# A minibinder at the loops of a Bacteroidota phosphoesterase

A phenylalanine sits in a surface loop of the target, a phosphoesterase from Bacteroidota, with a glycine on one side and a histidine and an arginine on the other. Around it lies a site made mostly of loops, faced here by a three-helix minibinder of 73 residues. The structures and all changes in binding come from a structure prediction model, not from laboratory measurement.

Target sequence, possibly one domain of the protein: MKNIVLLSDTHGYWDERITAYLEEADELWHGGDIGELHLEALVPKHVHVRAVYGNIDDEKMRHRYPEYQHFHLEGLKFTLVHIAGMPPRYAKGVKAVLKREQPDWLVCGHSHICRVQKDADLGLLYVNPGAAGRKGFHRVRTLMRFRLDAGKVSNMQVIELGLRAAPTPELLEG

Starting binder: MTKLEKYKEKALKEFKKVYKKEYKKEHPSSVLDEMSEDLADYMVEFIEQVIPDATDKEIDEIIEYFKEVIKKQ

Predicted structure:
């Protein structure tokens, strides 16, 4: 049994509540566009980190994290990539990777759109946690958490961290 | 003006209308306009990365898709 926190598109912003959710988690999966964050310093030591780079991440980040992660966990196969497109329209080259790897889940970021969708043609679950950061067109910052156990997913939740835009001075003063 | 620039301008106008209709009470118009511009930029990037040969009909369908994304937030 593994408890997972999945998030993406932090763009250099780390909401402190993310750390609180990670205290109860076994793994953090980061869908890319990490930004200027030191994940090792922010994530509790007991938490295993799986991350990919995104389009805004610099060369140092791209040397630290791959473009794709392919892995098995709790009887399921996963592919993690930042830019995937959306079913049925995948980004260039992604569909070929999915046909070769045949994952049970495709996990991605980039669109800032929180979405879980079955792709029956490829036999996979498409999962995007939305964006946890403060840059983009998303209204609400999100992360996902779920439990994996022997090929089954349970307790899948989308956690809303707050509005993307910070409170303005006029809202604080009333 | 390029085909994508024309469609970006169309999408931006429509996204502003939807953002204001749905979220006027949550944010000032300037913030909603910023979000609309970010989405229009993302839409162009999506077309270039995912369906660079999109037809006019397909681009209109993409615009409608992103309007629904705004509403479902």
């Amino acid at each position: 049994m593994k408890n997972i926190v999945l998030l993406s598109d932090t763009h250099g912003y780390w909401d402190e509540r993310i750390t609180a959710y990670l205290e109860e988690a076994d793994e953090l999966w980061h869908g890319g566009d990490i930004g200027e964050l030191h994940l090792e310093a922010l994530v509790p030591k007991h938490v295993h980190v799986r991350a990919v780079y995104g389009n805004i991440d610099d060369e140092k980040m791209r040397h630290r994290y791959p473009e794709y992660q392919h892995f098995h966990l709790e009887g399921l196969k996963f592919t993690l990539v930042h830019i995937a497109g959306m079913p049925p329209r995948y980004a260039k080259g992604v569909k070929a990777v999915l046909k070769r790897e045949q994952p049970d889940w495709l996990v991605c970021g980039h669109s800032h759109i929180c979405r879980v969708q079955k792709d029956a043609d490829l036999g996979l679950l498409y999962v995007n946690p939305g964006a946890a950061g403060r840059k983009g067109f998303h209204r609400v910052r999100t992360l996902m958490r779920f439990r994996l156990d022997a090929g089954k997913v349970s307790n899948m939740q989308v956690i809303e961290l707050g509005l993307r835009a910070a409170p303005t001075p006029e809202l604080l003063e009333g | 003006m390029t085909k994508l620039e024309k469609y970006k301008e169309k999408a931006l106008k429509e996204f502003k209308k939807v953002y204001k209709k749905e979220y006027k009470k949550e944010h000032p118009s300037s913030v909603l306009d910023e979000m609309s511009e970010d989405l229009a930029d993302y839409m162009v990037e999506f077309i270039e990365q995912v369906i660079p040969d999109a037809t006019d009909k397909e681009i209109d369908e993409i615009i409608e898709y992103f309007k629904e994304v705004i509403k479902k937030q």

The phenylalanine is the target's Phe137, and the binder's second helix lies against it with Met35, Asp38, Leu39 and Tyr42. The first helix reaches the target's Arg139, while the third meets its Ile113 and Arg115. Each trial is made on the working design, the best so far, and compared with it.

## The edges of the site

Trial 1 swaps the binder's tyrosine 23 to tryptophan, and the modelled likelihood of binding stays about the same. Both rings pack from the first helix against the target's Arg139, whose flat, charged end suits an aromatic neighbour. The larger ring seems to offer no advantage, and Tyr23 stays.

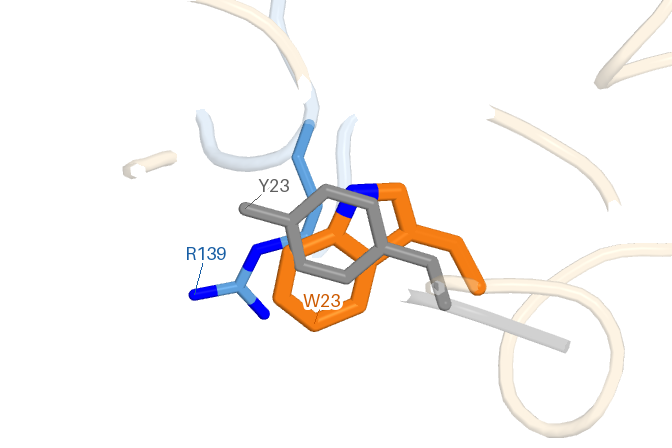
Tyrosine 23 to tryptophan beside the target's Arg139, with the old side chain in gray, the new one in orange and target residues in blue. Throughout, dashed lines are the polar contacts of just the one model drawn; the discussion ignores those that don't recur across predictions.

In trial 2, valine 31 to lysine makes the binder less likely to bind, by the model. Val31, in the second helix, only grazes the target's Arg164 and Ala165. A long, positive side chain could be unwelcome so near an arginine, but the variant cannot be placed reliably, so this remains a guess. The valine is kept.

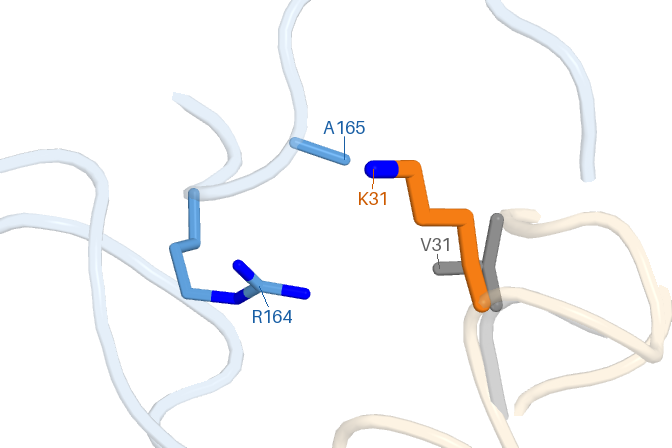
Valine 31 to lysine, with the target's Arg164 and Ala165.

Trial 3 takes valine 50 to asparagine, at the far end of the same helix, with little effect on predicted binding. The valine rests against the target's Arg89, Tyr90 and Ala91, whereas the asparagine hydrogen-bonds to the backbone of Ala91. A polar bond apparently makes up for the lost packing without surpassing it, and the swap is not adopted.

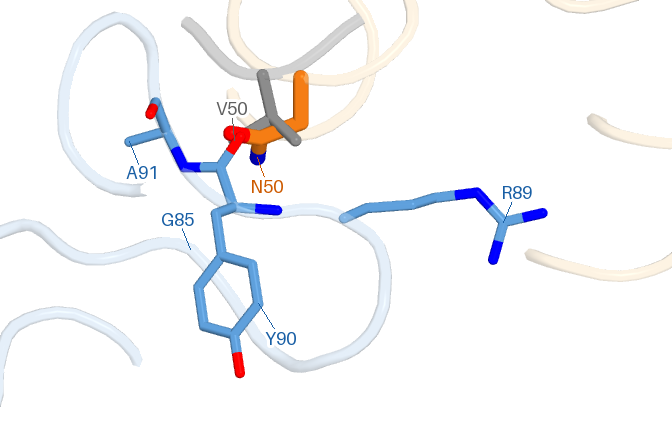
Valine 50 to asparagine, with the target's Gly85, Arg89, Tyr90 and Ala91.

## The faces opposite Ile113 and Phe137

Trial 4 changes phenylalanine 66 to asparagine, and the model finds the binder less likely to bind. Phe66, on the third helix, packs against the target's Ile113. A small amide is a poor substitute for a ring beside a hydrocarbon side chain, and it may also weaken the binder's own core. No dependable arrangement of the complex emerges to test either idea, and Phe66 remains.

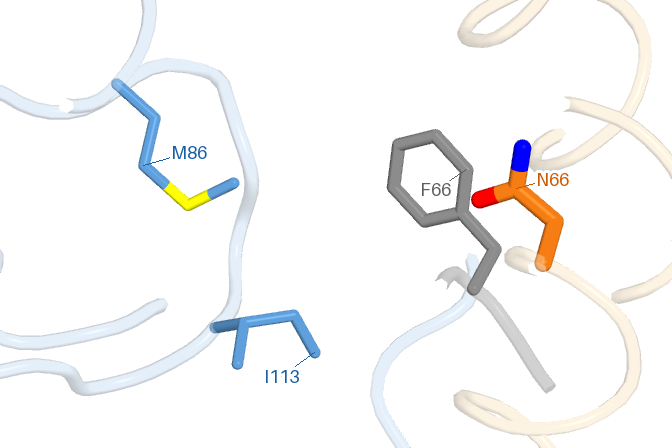
Phenylalanine 66 to asparagine, with the target's Met86 and Ile113.

With leucine 39 to threonine, trial 5, binding becomes far less likely in the model. Leu39 presses on the ring of the target's Phe137. Threonine is shorter, partly polar and less at home in a helix, so it probably cannot supply the same nonpolar surface, although its position on the target is too uncertain to inspect. The leucine is retained.

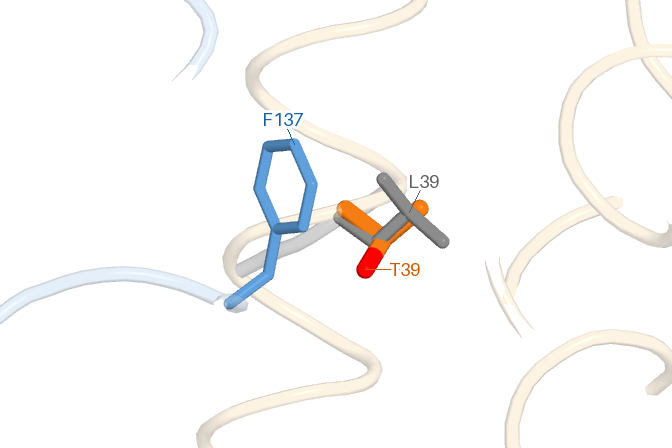
Leucine 39 to threonine, with the target's Phe137.

## Beside Arg89 and Arg164

Trial 6, isoleucine 51 to valine, leaves the binder about as likely to bind, by the model. Ile51 lies in the loop after the second helix and leans on the target's Arg89, which the shorter valine only brushes. The salt bridge from the binder's Glu58 to that arginine also disappears, suggesting that neither contact is decisive. Ile51 stays.

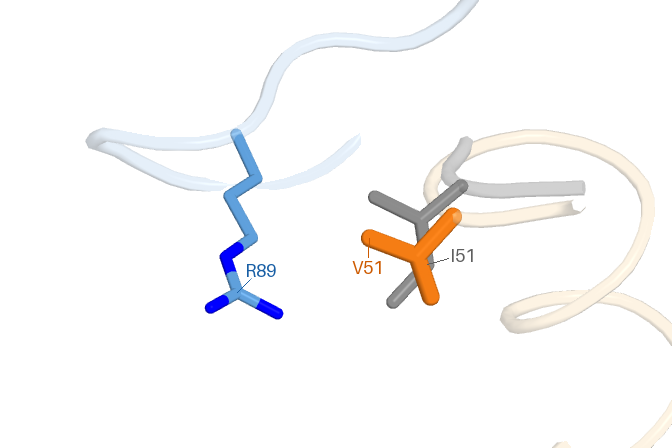
Isoleucine 51 to valine, with the target's Arg89.

Glutamate 34 to aspartate, in trial 7, makes no clear difference to the predicted chance of binding. Glu34 reaches from the second helix to form a salt bridge with the target's Arg164. Aspartate has the same charge but is a carbon shorter, and scarcely reaches it. The bridge may be worth little, or a new hydrogen bond from the binder's Asp38 to the backbone of the target's Gly136 may offset its loss. The working design is still the starting sequence.

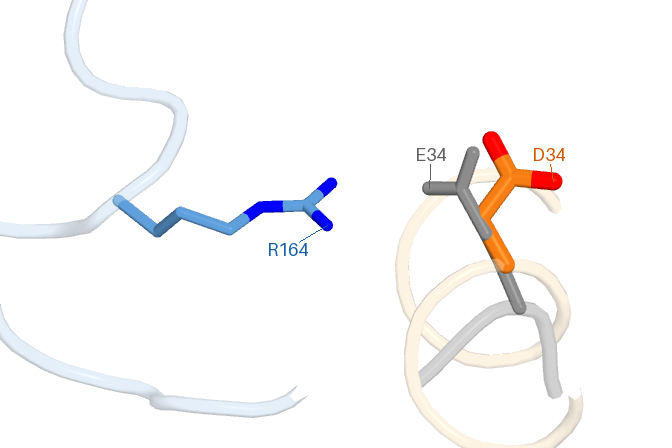
Glutamate 34 to aspartate, with the target's Arg164.

## The first binder loop and the second helix

Trial 8 combines histidine 27 to phenylalanine with tyrosine 42 to phenylalanine, and the result is far more likely to bind, by the model. His27, in the loop after the first helix, makes only glancing contact with the target's Leu163 and Ala165. Phe27 packs against both and against Arg139, a largely nonpolar setting that should suit a ring without polar atoms. Phe42 keeps the tyrosine's packing on the target's His110, Ser111 and Phe137 while shedding a hydroxyl. The visible change is at position 27, but neither swap is tested alone, so the credit belongs to the pair. Both enter the working design.

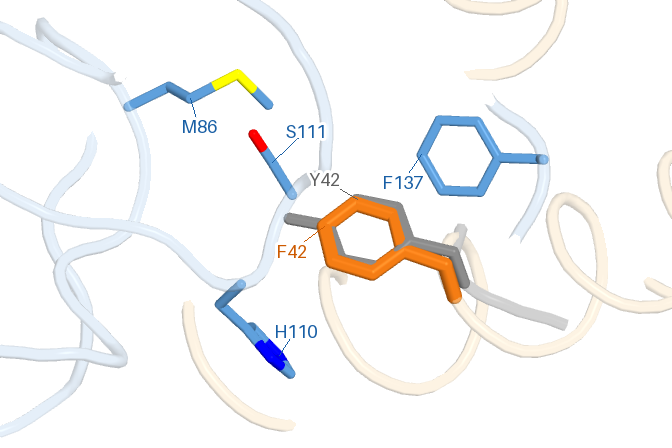
Tyrosine 42 to phenylalanine, with the target's Met86, His110, Ser111 and Phe137.

Trial 9 turns the new phenylalanine 27 to leucine, which lowers the modelled likelihood of binding. Leucine loses the contact with the target's Arg139 and only skims Leu163, Ala165 and Leu171. New contacts elsewhere, including a salt bridge from the binder's Asp38 to the target's Arg164, do not make up the difference. Hydrophobicity alone seems insufficient here, and Phe27 is kept.

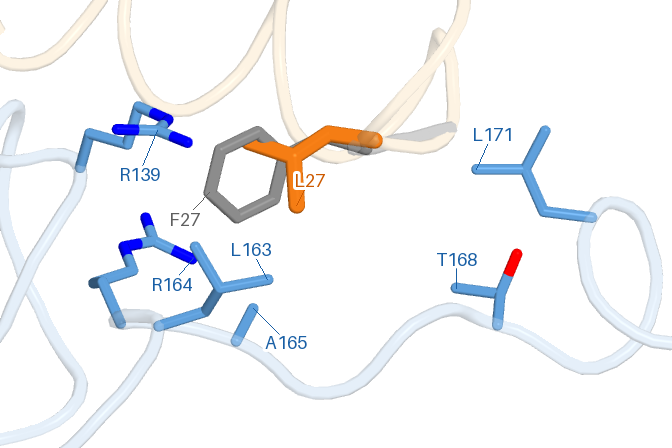
Phenylalanine 27 to leucine, with the target's Arg139, Leu163, Arg164, Ala165, Thr168 and Leu171.

## The third helix and the binder's tip

Trial 10 pairs tyrosine 65 to arginine with glutamine 73 to histidine, and by the model this design is far less likely to bind. Tyr65 hydrogen-bonds to the target's Arg115, while Arg65 finds no lasting partner and may be repelled by the like charge. At the binder's tip, His73 still bonds to the backbone of the target's Arg139, but packs on Ile113 instead of His138 and Arg139. Farther away, the binder's Val50 loses the target's Tyr90 and Ala91, and the Glu58 salt bridge opens. The loss cannot be assigned to either swap, and both are dropped.

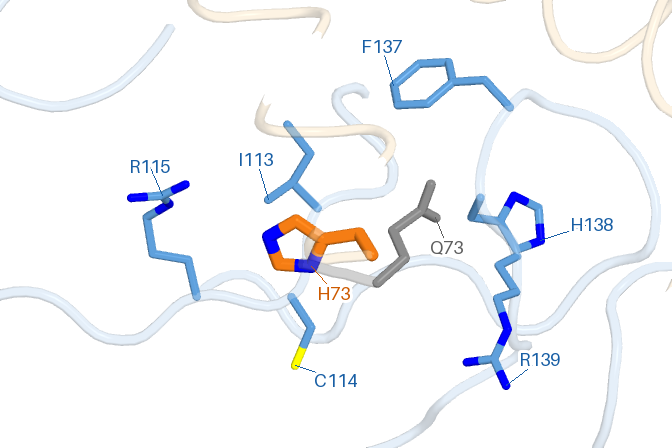
Glutamine 73 to histidine, with the target's Ile113, Cys114, Arg115, Phe137, His138 and Arg139.

## Around Arg139 and Phe137

In trial 11, phenylalanine 27 to isoleucine leaves the binder far less likely to bind, by the model. Of the ring's partners on the target, only Ala165 remains, and faintly. The whole binder shifts, losing the salt bridge from Glu34 to the target's Arg164 and the backbone bond from Gln49 to its Lys92. Together with the leucine result, this suggests that the spot needs the reach and flat face of a ring. Phe27 stays.

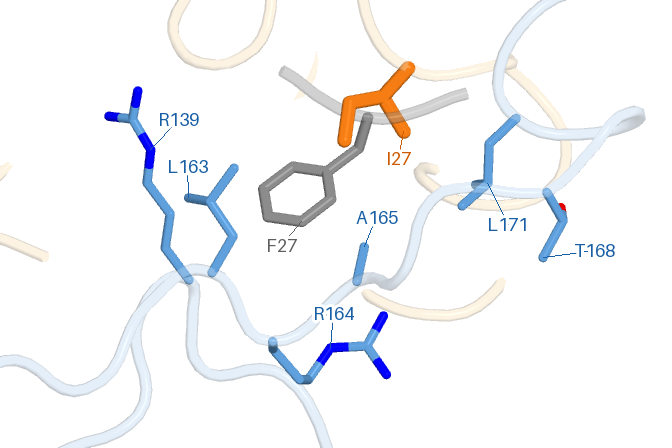
Phenylalanine 27 to isoleucine, with the target's Arg139, Leu163, Arg164, Ala165, Thr168 and Leu171.

Trial 12 swaps leucine 39 to glutamate, and predicted binding becomes much less likely. The swap puts a charge where leucine covers the target's Phe137, and the model again settles on no trustworthy placement. Glutamate is long enough and favors helices, so the simplest inference covering both it and threonine is that this position needs a nonpolar side chain. Leu39 remains.

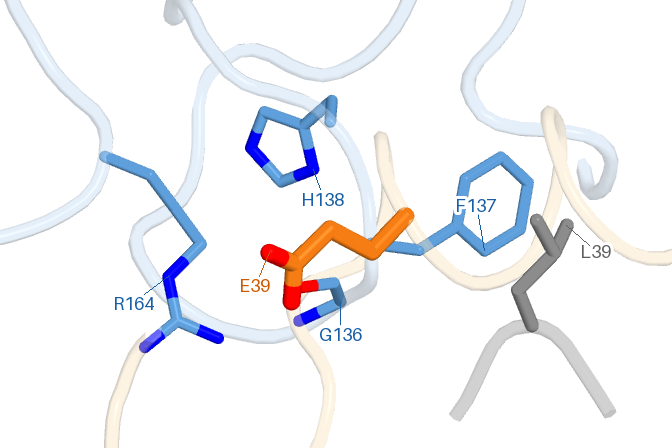
Leucine 39 to glutamate, laid onto the earlier design's pose, with the target's Gly136, Phe137, His138 and Arg164.

## The first helix and the rim near His110

Trial 13 changes glutamate 26 to valine, and the model rates the binder more likely to bind. Glu26, at the end of the first helix, forms a salt bridge with the target's Arg139. Valine gives this up, packs on the target's Leu163, and makes a main-chain hydrogen bond with the backbone of Thr168. The binder's Asp38 also gains a salt bridge to the target's Arg164, and Gln73 a bond to the backbone of Phe137. A close nonpolar fit may be worth more here than a charge pair that must compete with water. Val26 is carried forward.

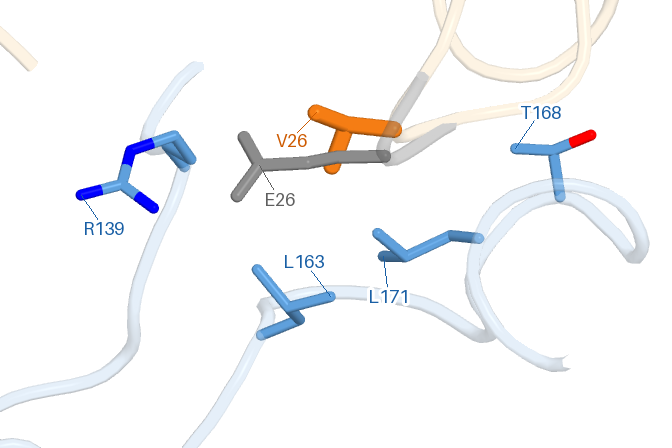
Glutamate 26 to valine, with the target's Arg139, Leu163, Thr168 and Leu171.

After tyrosine 19 to phenylalanine, in trial 14, binding is more likely by the model. The tyrosine hydroxyl hydrogen-bonds to the backbone of the target's Phe137, whereas Phe19 hardly touches that residue. The binder's Phe66 gains packing on the target's Met86, so the helices may settle slightly differently, but the local contacts do not explain the gain. Phe19 joins the working design.

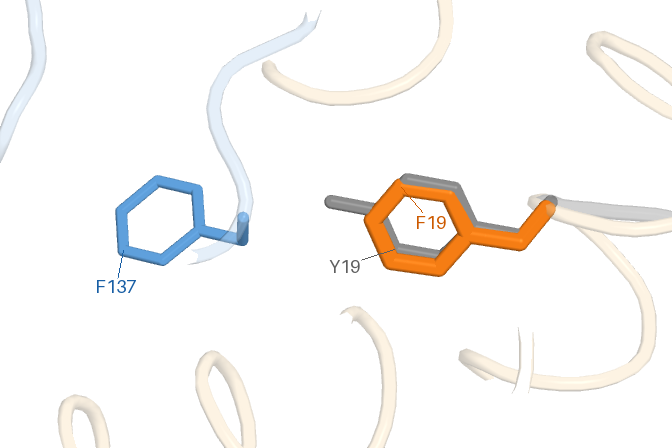
Tyrosine 19 to phenylalanine, with the target's Phe137.

Trial 15, glutamate 45 to aspartate, leaves the modelled chance of binding essentially level. By now Glu45, on the second helix, lies only loosely against the target's Asn55 and His110. Aspartate hydrogen-bonds to His110, but the binder's Gln49 loses its own bond to that histidine. One partner seems simply to replace another, and Glu45 is kept.

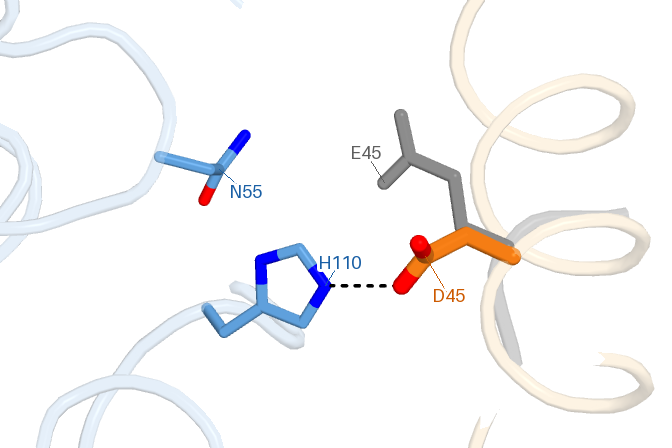
Glutamate 45 to aspartate, with the target's Asn55 and His110.

## The interface as a whole

The best design is the one from trial 14, carrying Phe19, Val26, Phe27 and Phe42. By the model it is far more likely to bind than the starting design, and its interface is predicted with confidence.

Final binder: MTKLEKYKEKALKEFKKVFKKEYKKVFPSSVLDEMSEDLADFMVEFIEQVIPDATDKEIDEIIEYFKEVIKKQ

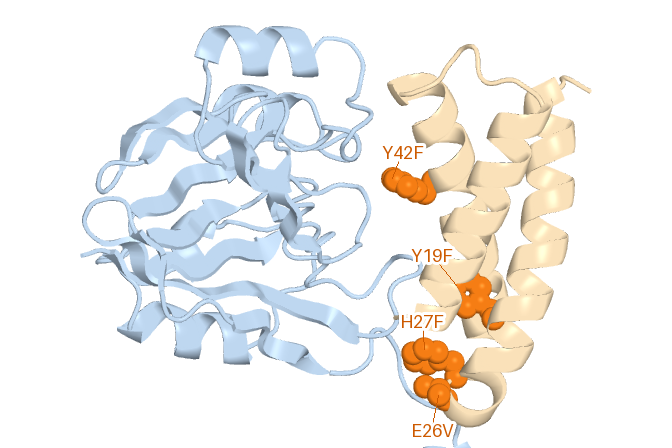
The whole final complex, with the target in pale blue, the binder in pale orange and the side chains that differ from the start as orange spheres.

The predictions favor nonpolar cover for the target's Phe137, supplied by the binder's Met35, Leu39 and Phe42, with Leu39 tolerating neither polar replacement tried. They favor a phenylalanine at binder position 27, against the target's Arg139, Leu163 and Ala165, with valine beside it at 26. Phenylalanine is also preferred to tyrosine at 19, and to asparagine at 66, near the target's Met86 and Ile113.

Binder positions 23, 34, 45, 50 and 51 accept the alternatives tried with little predicted change, and a salt bridge or hydrogen bond is not in itself a sign of a better design. The predictions argue against threonine or glutamate at 39, leucine or isoleucine at 27, lysine at 31 near the target's Arg164, and the combination of arginine at 65 with histidine at 73.